Interviewer: A lone phenylalanine sits among several leucines at this site on a bacterial methylated-DNA--protein-cysteine methyltransferase, and a 63-residue minibinder is modelled against it.

The target reads: MRFTYHAMSSPVGLLFLARSERGLRYLEYMDRKSLKRMIASHAAAAPGATWEPSLLALKPAVDQLEEYFNGMRTEFSLALDPVGSDFQRAVWKELLKIPYAETRAYGEIGRAIGQPKAARAVGLANNQNPIAIIVPCHRVIGASGSLTGYGGGLQRKKWLLQHELRFGLPAGKAGELFGGTPARGTPKRSGR

The starting binder reads: MKFPFSDFTIEEVEKIIKAFEKKLGERMAKALRLKIWILSQEPKHRKELNEFIRKAKKEVIGQ

Structure prediction before any mutation:
């Protein structure tokens, strides 16, 4: 199997991106780890794989993530290749249904996949999401509104949710309360 | 009695959220609750939290 990879800067730190021929496989927070360290962490799951740096291969993902962080994009249009168990993939598929600036409880996800008593297992699968942000594991919260259990850390989860609230609510005076742009008719800054 | 790191009681916050739901719908009320929760997690956001709750109250109660 052949992977291409790239690191990009973001408001939530340096991001490791990797794709297979099938689509984006990894989006992970690097923290202070090197690219070599990130690649090595996946070696057991993909024995015999080759890894090649390529911004060109990752540019569609990089561009859409930049638009997301600039508040210009609310949905991603990328081929995804998340690998995991049938249960994990069922959870991640449900995460993809959570709209921008909305949240779901772990129990709601469990019910949606036909596993109403599996909230704890859903939380674990959510933390094991290989494609952070794009598969929106940050949009899942505890039953009491708890932000606990996010693999990227509480501060990143808070940043992402607040970012989406700022840009993702209906236009109008109520939307301005959340720090968004004023109602329709206010000039937007051009995307370029 | 008071909502964490704020000048408002829990009862006052819940009344504001209910008023939001009635006037602006469930989605806006959930968004209000989520932002209040985010800002209430650390004392460093006290000023922003109080200002946000005050603005939300004015929007739905008119004071």
């Amino acid at each position: 199997m052949r992977f291409t990879y790239h690191a990009m800067s973001s408001p939530v730190g340096l991001l490791f991106l990797a794709r297979s021929e099938r689509g984006l496989r990894y989006l992970e927070y690097m923290d202070r780890k090197s690219l070599k360290r990130m690649i090595a962490s996946h070696a057991a799951a993909a024995p015999g794989a080759t890894w090649e740096p390529s911004l060109l291969a990752l540019k569609p993902a990089v561009d859409q993530l930049e638009e997301y962080f600039n508040g210009m994009r609310t949905e991603f249009s990328l081929a995804l290749d998340p690998v995991g168990s049938d249960f994990q993939r069922a959870v991640w598929k449900e995460l993809l249904k959570i709209p921008y600036a909305e949240t779901r409880a772990y129990g709601e996800i469990g019910r949606a996949i036909g596993q109403p008593k599996a909230a704890r297992a859903v939380g674990l699968a959510n933390n094991q999401n290989p494609i952070a942000i794009i598969v929106p594991c940050h949009r899942v919260i505890g039953a009491s509104g708890s932000l606990t259990g996010y693999g990227g850390g509480l501060q990143r989860k808070k940043w992402l949710l607040q970012h989406e609230l700022r840009f993702g609510l209906p236009a109008g005076k109520a939307g301005e309360l959340f720090g968004g742009t004023p109602a329709r008719g206010t000039p937007k800054r051009s995307g370029r | 009695m008071k909502f964490p790191f704020s000048d408002f009681t829990i009862e006052e916050v819940e009344k504001i959220i209910k008023a939001f739901e009635k006037k602006l719908g469930e989605r806006m009320a959930k968004a209000l609750r989520l932002k209040i929760w985010i800002l209430s997690q650390e004392p460093k956001h006290r000023k922003e939290l109080n200002e946000f709750i005050r603005k939300a109250k004015k929007e739905v109660i008119g004071q």

How do they meet?

Designer: That phenylalanine is target F178, which meets binder M28, A31 and K35 from helix 2 and F52 from helix 3. Every site residue on the target is numbered 100 or above, so lower numbers belong to the binder. These structures and binding effects may be plausible, but all are computed rather than measured.

Interviewer: Each candidate builds on the incumbent, the best design so far. Is K55->W an upgrade or a downgrade?

Designer: A predicted downgrade. K55 in helix 3 rests against target L177. With tryptophan, the binder cannot be placed reliably, so the cause is unclear.

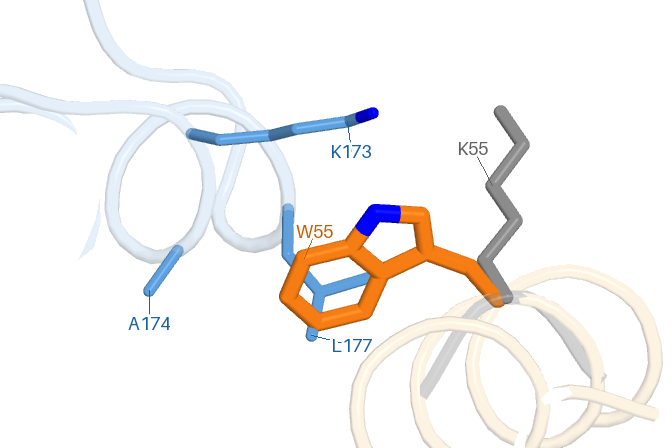
K55->W is overlaid on the earlier pose, with the old side chain gray, the new one orange, and target K173, A174 and L177 blue. Each close-up shows one of several predicted models, with close polar atoms joined by dashes; some don't hold up in repeat predictions, and the text doesn't count them.

Interviewer: Does L34->N with E59->L give the target a stronger partner?

Designer: No, a far weaker one is predicted. L34 in helix 2 lies against target T103, L161 and L165, while E59 in helix 3 meets K173. A polar amide probably suits those leucines poorly, but the new arrangement is uncertain and either mutation could contribute.

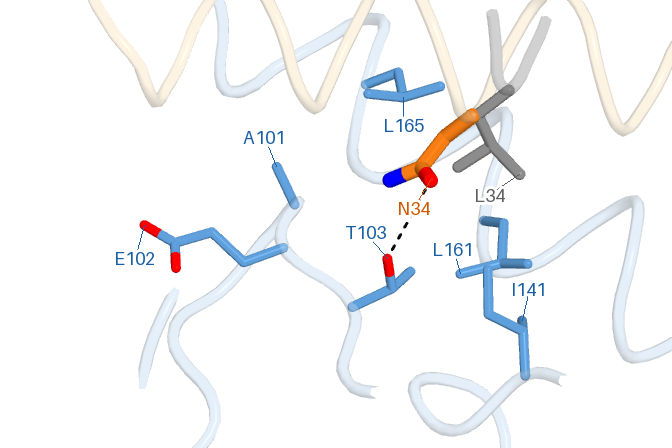
L34->N is shown with target T103, L161 and L165.

Interviewer: Is A31->R an improvement over the incumbent?

Designer: No, it is a predicted step backward. A31 in helix 2 tucks against target L169 and F178. A long, charged arginine may not fit there, though no dependable structure confirms that.

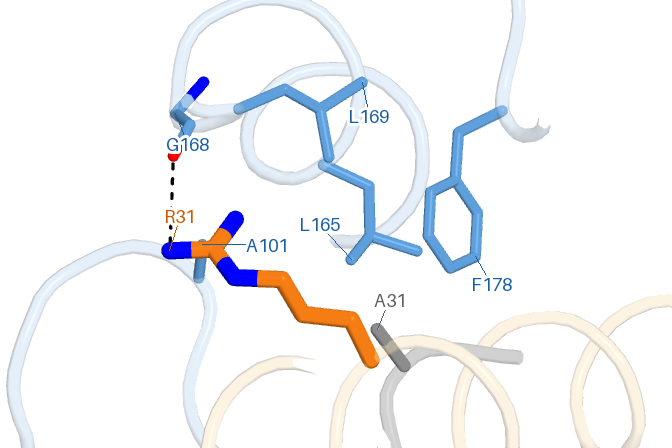
A31->R is shown near target L165, L169 and F178.

Interviewer: Does L34->Q improve binding?

Designer: No, computed binding declines. Leucine's contacts with target T103, L161 and L165 give way to an uncertain placement. This mutation comes alone, so it suggests more directly that the patch prefers a nonpolar side chain.

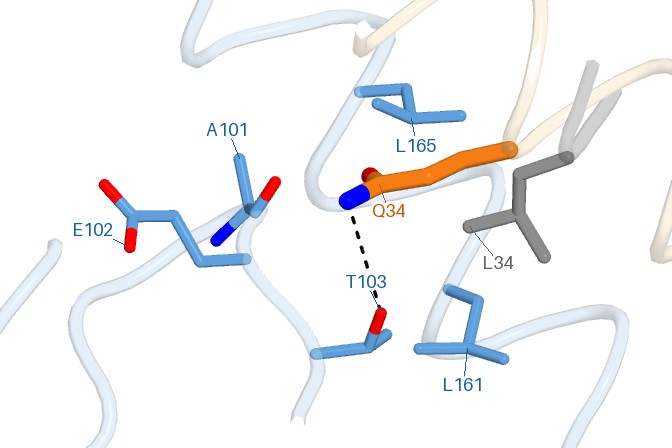
L34->Q is shown beside target T103, L161 and L165.

Interviewer: True or false: with E59->A, the binder no longer binds as well.

Designer: False; it is expected to bind about as well. Alanine gives up the contact with target K173, while binder W37 gains a hydrogen bond to the backbone of G145. The glutamate looks dispensable, but the starting design remains the incumbent.

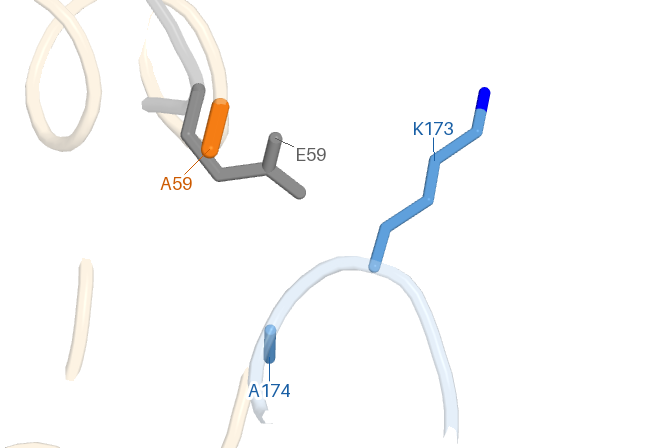
E59->A is shown with target K173 and A174.

Interviewer: Does H45->D lose affinity?

Designer: No, it gains a great deal of predicted affinity and becomes the incumbent. In the loop after helix 2, histidine only grazes target K158, whereas aspartate forms a salt bridge with it. That charge pairing probably drives the gain. Binder Q41 and E42 also settle against target L154, although binder K44 comes close to the like charge of K158.

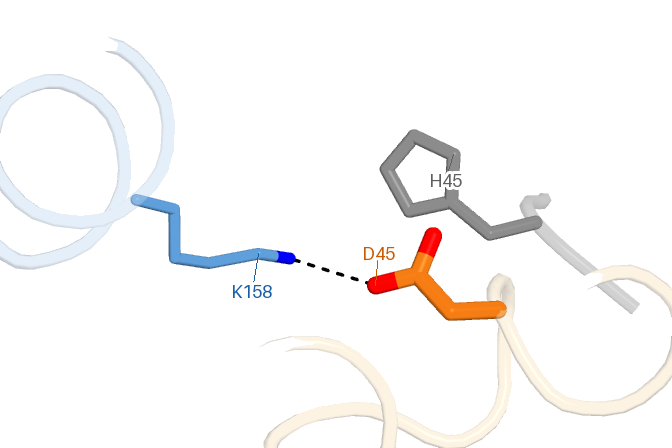
H45->D is shown beside target K158.

Interviewer: Is K35->L an upgrade or a downgrade?

Designer: A large downgrade, by prediction. K35 in helix 2 leans on target F178. Leucine keeps that contact and adds Q162 and L165. Elsewhere, binder Q41 leaves L154, K44 moves away from K158, and W37 hydrogen-bonds to the G145 backbone. These contacts do not explain so large a loss, and they show that added packing need not help.

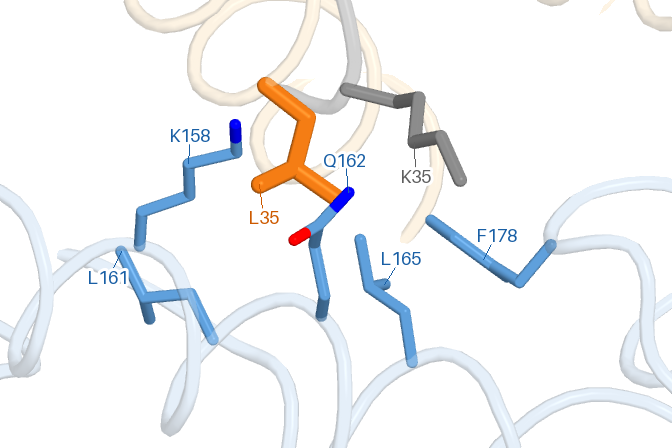
K35->L is shown with target Q162, L165 and F178.

Interviewer: Does E42->D make a stronger partner than the incumbent?

Designer: No, it is modelled as a weaker one. This loop residue keeps its hydrogen bond to target Q155 and its salt bridge with K158, but loses L154. Binder L34 also loses L161, Q41 shifts from L154 to L147, and W37 picks up L147. Aspartate has the same charge with one less carbon, so reach seems to matter.

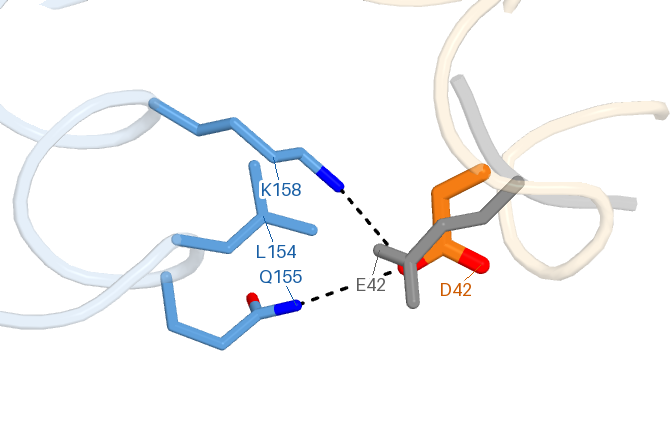
E42->D is shown with target L154, Q155 and K158.

Interviewer: Is L34->A with E59->D an improvement?

Designer: No, it is a long step backward in the predictions. Alanine loses target L161 and only skims T103 and L165. Position 59 makes little contact as either acid. The lost leucine packing is the likelier cause, though the pair does not isolate it.

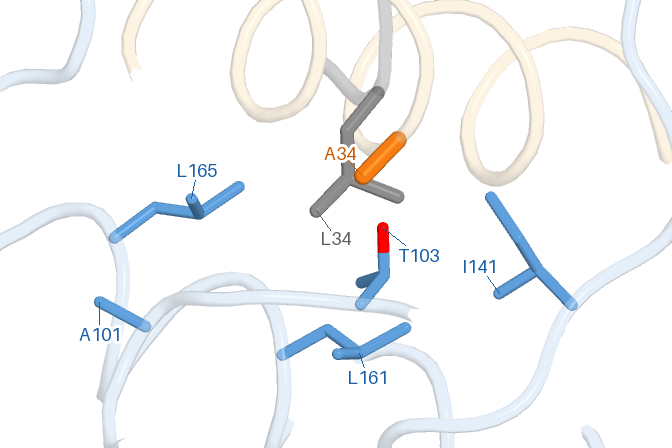
L34->A is shown near target T103, L161 and L165.

Interviewer: Compared with the incumbent, does D45->N improve binding?

Designer: No, predicted binding declines sharply. Asparagine is about the size of aspartate but neutral, and the salt bridge with target K158 fades to a faint contact. Other contacts shift too, including binder Q41 leaving L154. With both histidine and asparagine faring much worse than aspartate, negative charge appears to be what counts here.

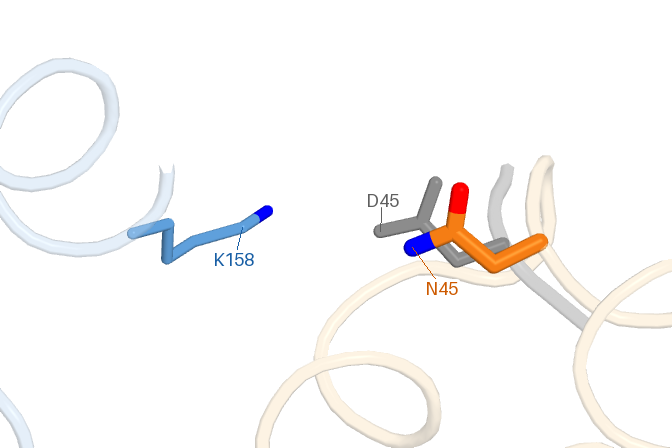
D45->N is shown beside target K158.

Interviewer: True or false: M28->S leaves the binder binding less well.

Designer: True, as computed. M28 in helix 2 spans target L169, A174 and F178, which the small, polar serine hardly reaches. Binder L34 also loses L161, and Q41 loses L154. Poorer coverage of nonpolar surface is a plausible reason.

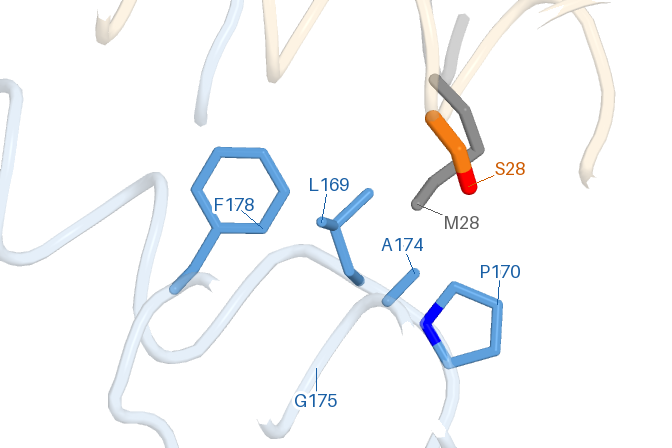
M28->S is shown with target L169, A174 and F178.

Interviewer: Does Q41->E cost affinity?

Designer: No, predicted affinity rises, and the mutation joins D45 in the incumbent. Glutamine, at the end of helix 2, rests on target L154. Glutamate lies against L147 and hydrogen-bonds to its backbone, where a carboxylate would be a good acceptor for the amide NH. Binder K35 also gains a hydrogen bond to Q162, W37 meets S144, and E59 meets K173, so the benefit may be spread out.

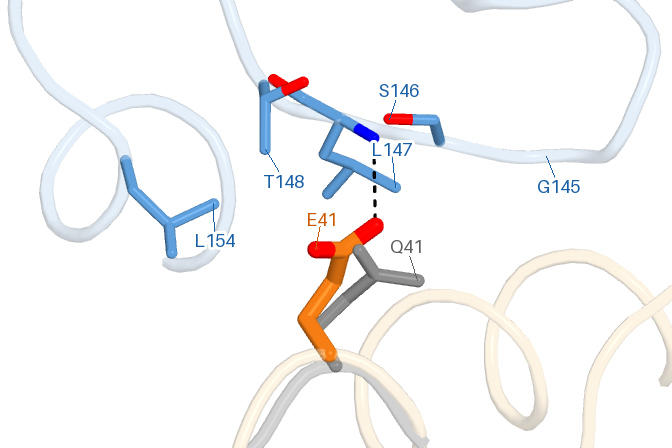
Q41->E is shown with target S146, L147 and L154.

Interviewer: Is M28->V an upgrade or a downgrade?

Designer: Neither; it is a predicted sideways move, and methionine stays. Valine keeps target A174 but loses L169 and F178. Set beside serine, this suggests that nonpolar character matters more than methionine's full reach.

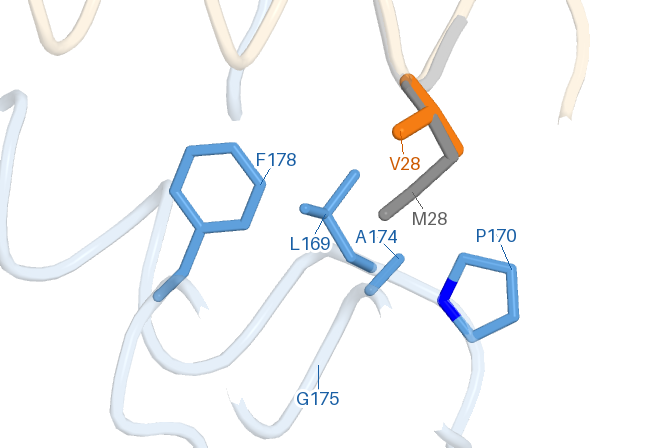
M28->V is shown near target L169, A174 and F178.

Interviewer: Does I38->S with A56->M give a stronger partner?

Designer: No, a much weaker one is expected. I38 in helix 2 nestles among target L147, K158, L161 and Q162, while A56 in helix 3 just brushes L177. Serine may strip out central packing, or methionine may crowd the interface. The candidate has no trustworthy placement, and the effects cannot be separated.

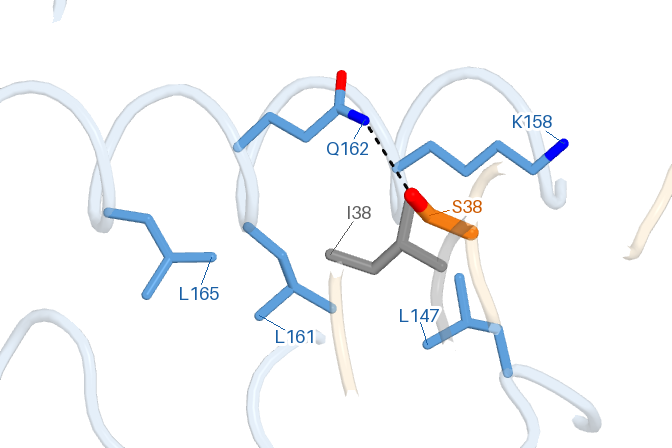
I38->S is shown with target L147, K158, L161 and Q162.

Interviewer: Is K55->W an improvement on the present incumbent?

Designer: No, it is a big predicted step backward. Tryptophan packs against target L177, which lysine now scarcely reaches. However, binder K35 loses its hydrogen bond to Q162 and its contact with L165, and E59 loses K173. The bulky ring may unsettle the wider interface, which would also fit its earlier result.

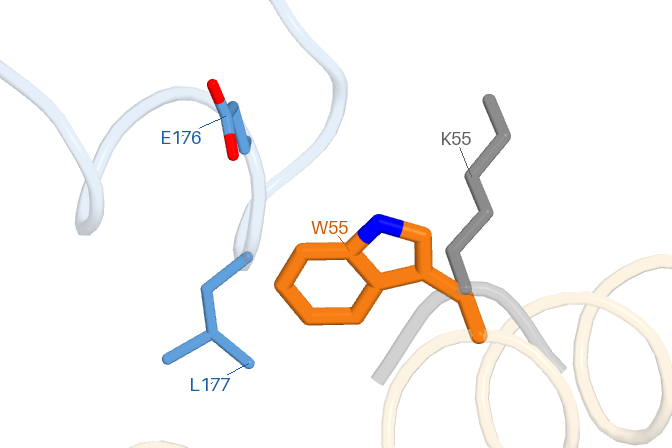
K55->W is shown beside target E176 and L177.

Interviewer: Does M28->L with E59->K improve binding?

Designer: No, computed binding is on a par, so neither is kept. Leucine retains target L169 but loses A174 and F178, and lysine trades K173 for A174 and L177. Binder K35 loses its links to Q162 and L165. Both mutations may be tolerated, or their effects may cancel.

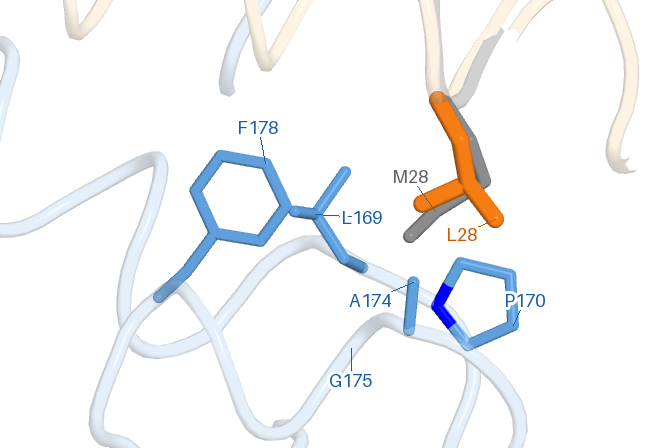
M28->L is shown with target L169, A174 and F178.

Interviewer: True or false: with L32->V and E59->Q, the binder no longer matches the incumbent.

Designer: False; it is predicted to bind better, and both mutations are kept. Position 32 in helix 2 only grazes target F178 either way. Q59 keeps the contact with K173, hydrogen-bonds to its backbone, and adds A174 and L177. Glutamine can donate a hydrogen bond where glutamate cannot, which may help, but neither mutation is tested alone.

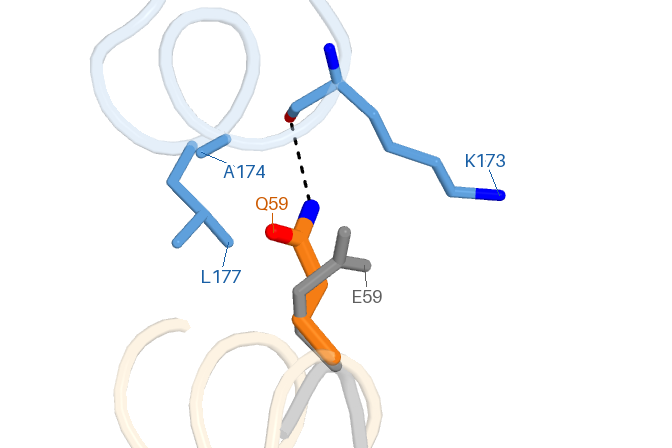
E59->Q is shown with target K173, A174 and L177.

Interviewer: Which design comes out best overall?

Designer: That one, carrying L32->V, Q41->E, H45->D and E59->Q. It is predicted to bind far better than the start, with a confidently modelled interface.

Its sequence is: MKFPFSDFTIEEVEKIIKAFEKKLGERMAKAVRLKIWILSEEPKDRKELNEFIRKAKKQVIGQ

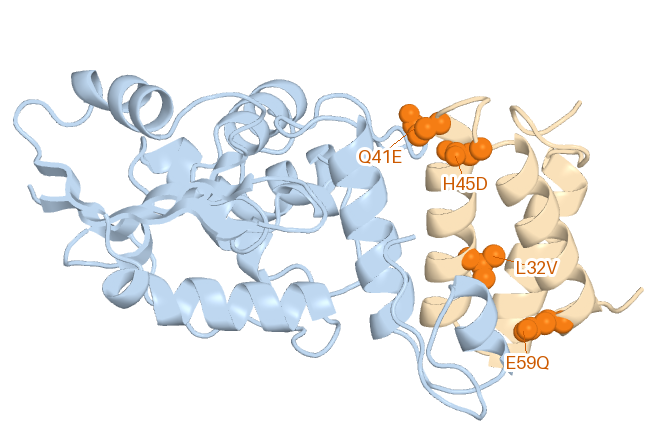
The final complex is shown with the target pale blue, the binder pale orange, and side chains that differ from the start as orange spheres.

Interviewer: So what does this target want from a binder?

Designer: The predictions favor a nonpolar face on helix 2. That means leucine at 34 against target L161 and L165, a small residue at 31 beside F178, a nonpolar one at 28, and probably isoleucine at 38. Binder F20, W37 and F52 also supply packing, though no candidate tests them.

Around that face, they favor well-placed polar groups: aspartate at 45 and glutamate at 42 for target K158, glutamate at 41 for the L147 backbone, and lysine at 35 for Q162 and F178. Glutamine at 59, facing the K173 backbone, is favored in company with valine at 32.

They argue against polar or small replacements at 34, serine at 28, arginine at 31, leucine at 35 and tryptophan at 55, and against shortening the acid at 42 or neutralizing the one at 45.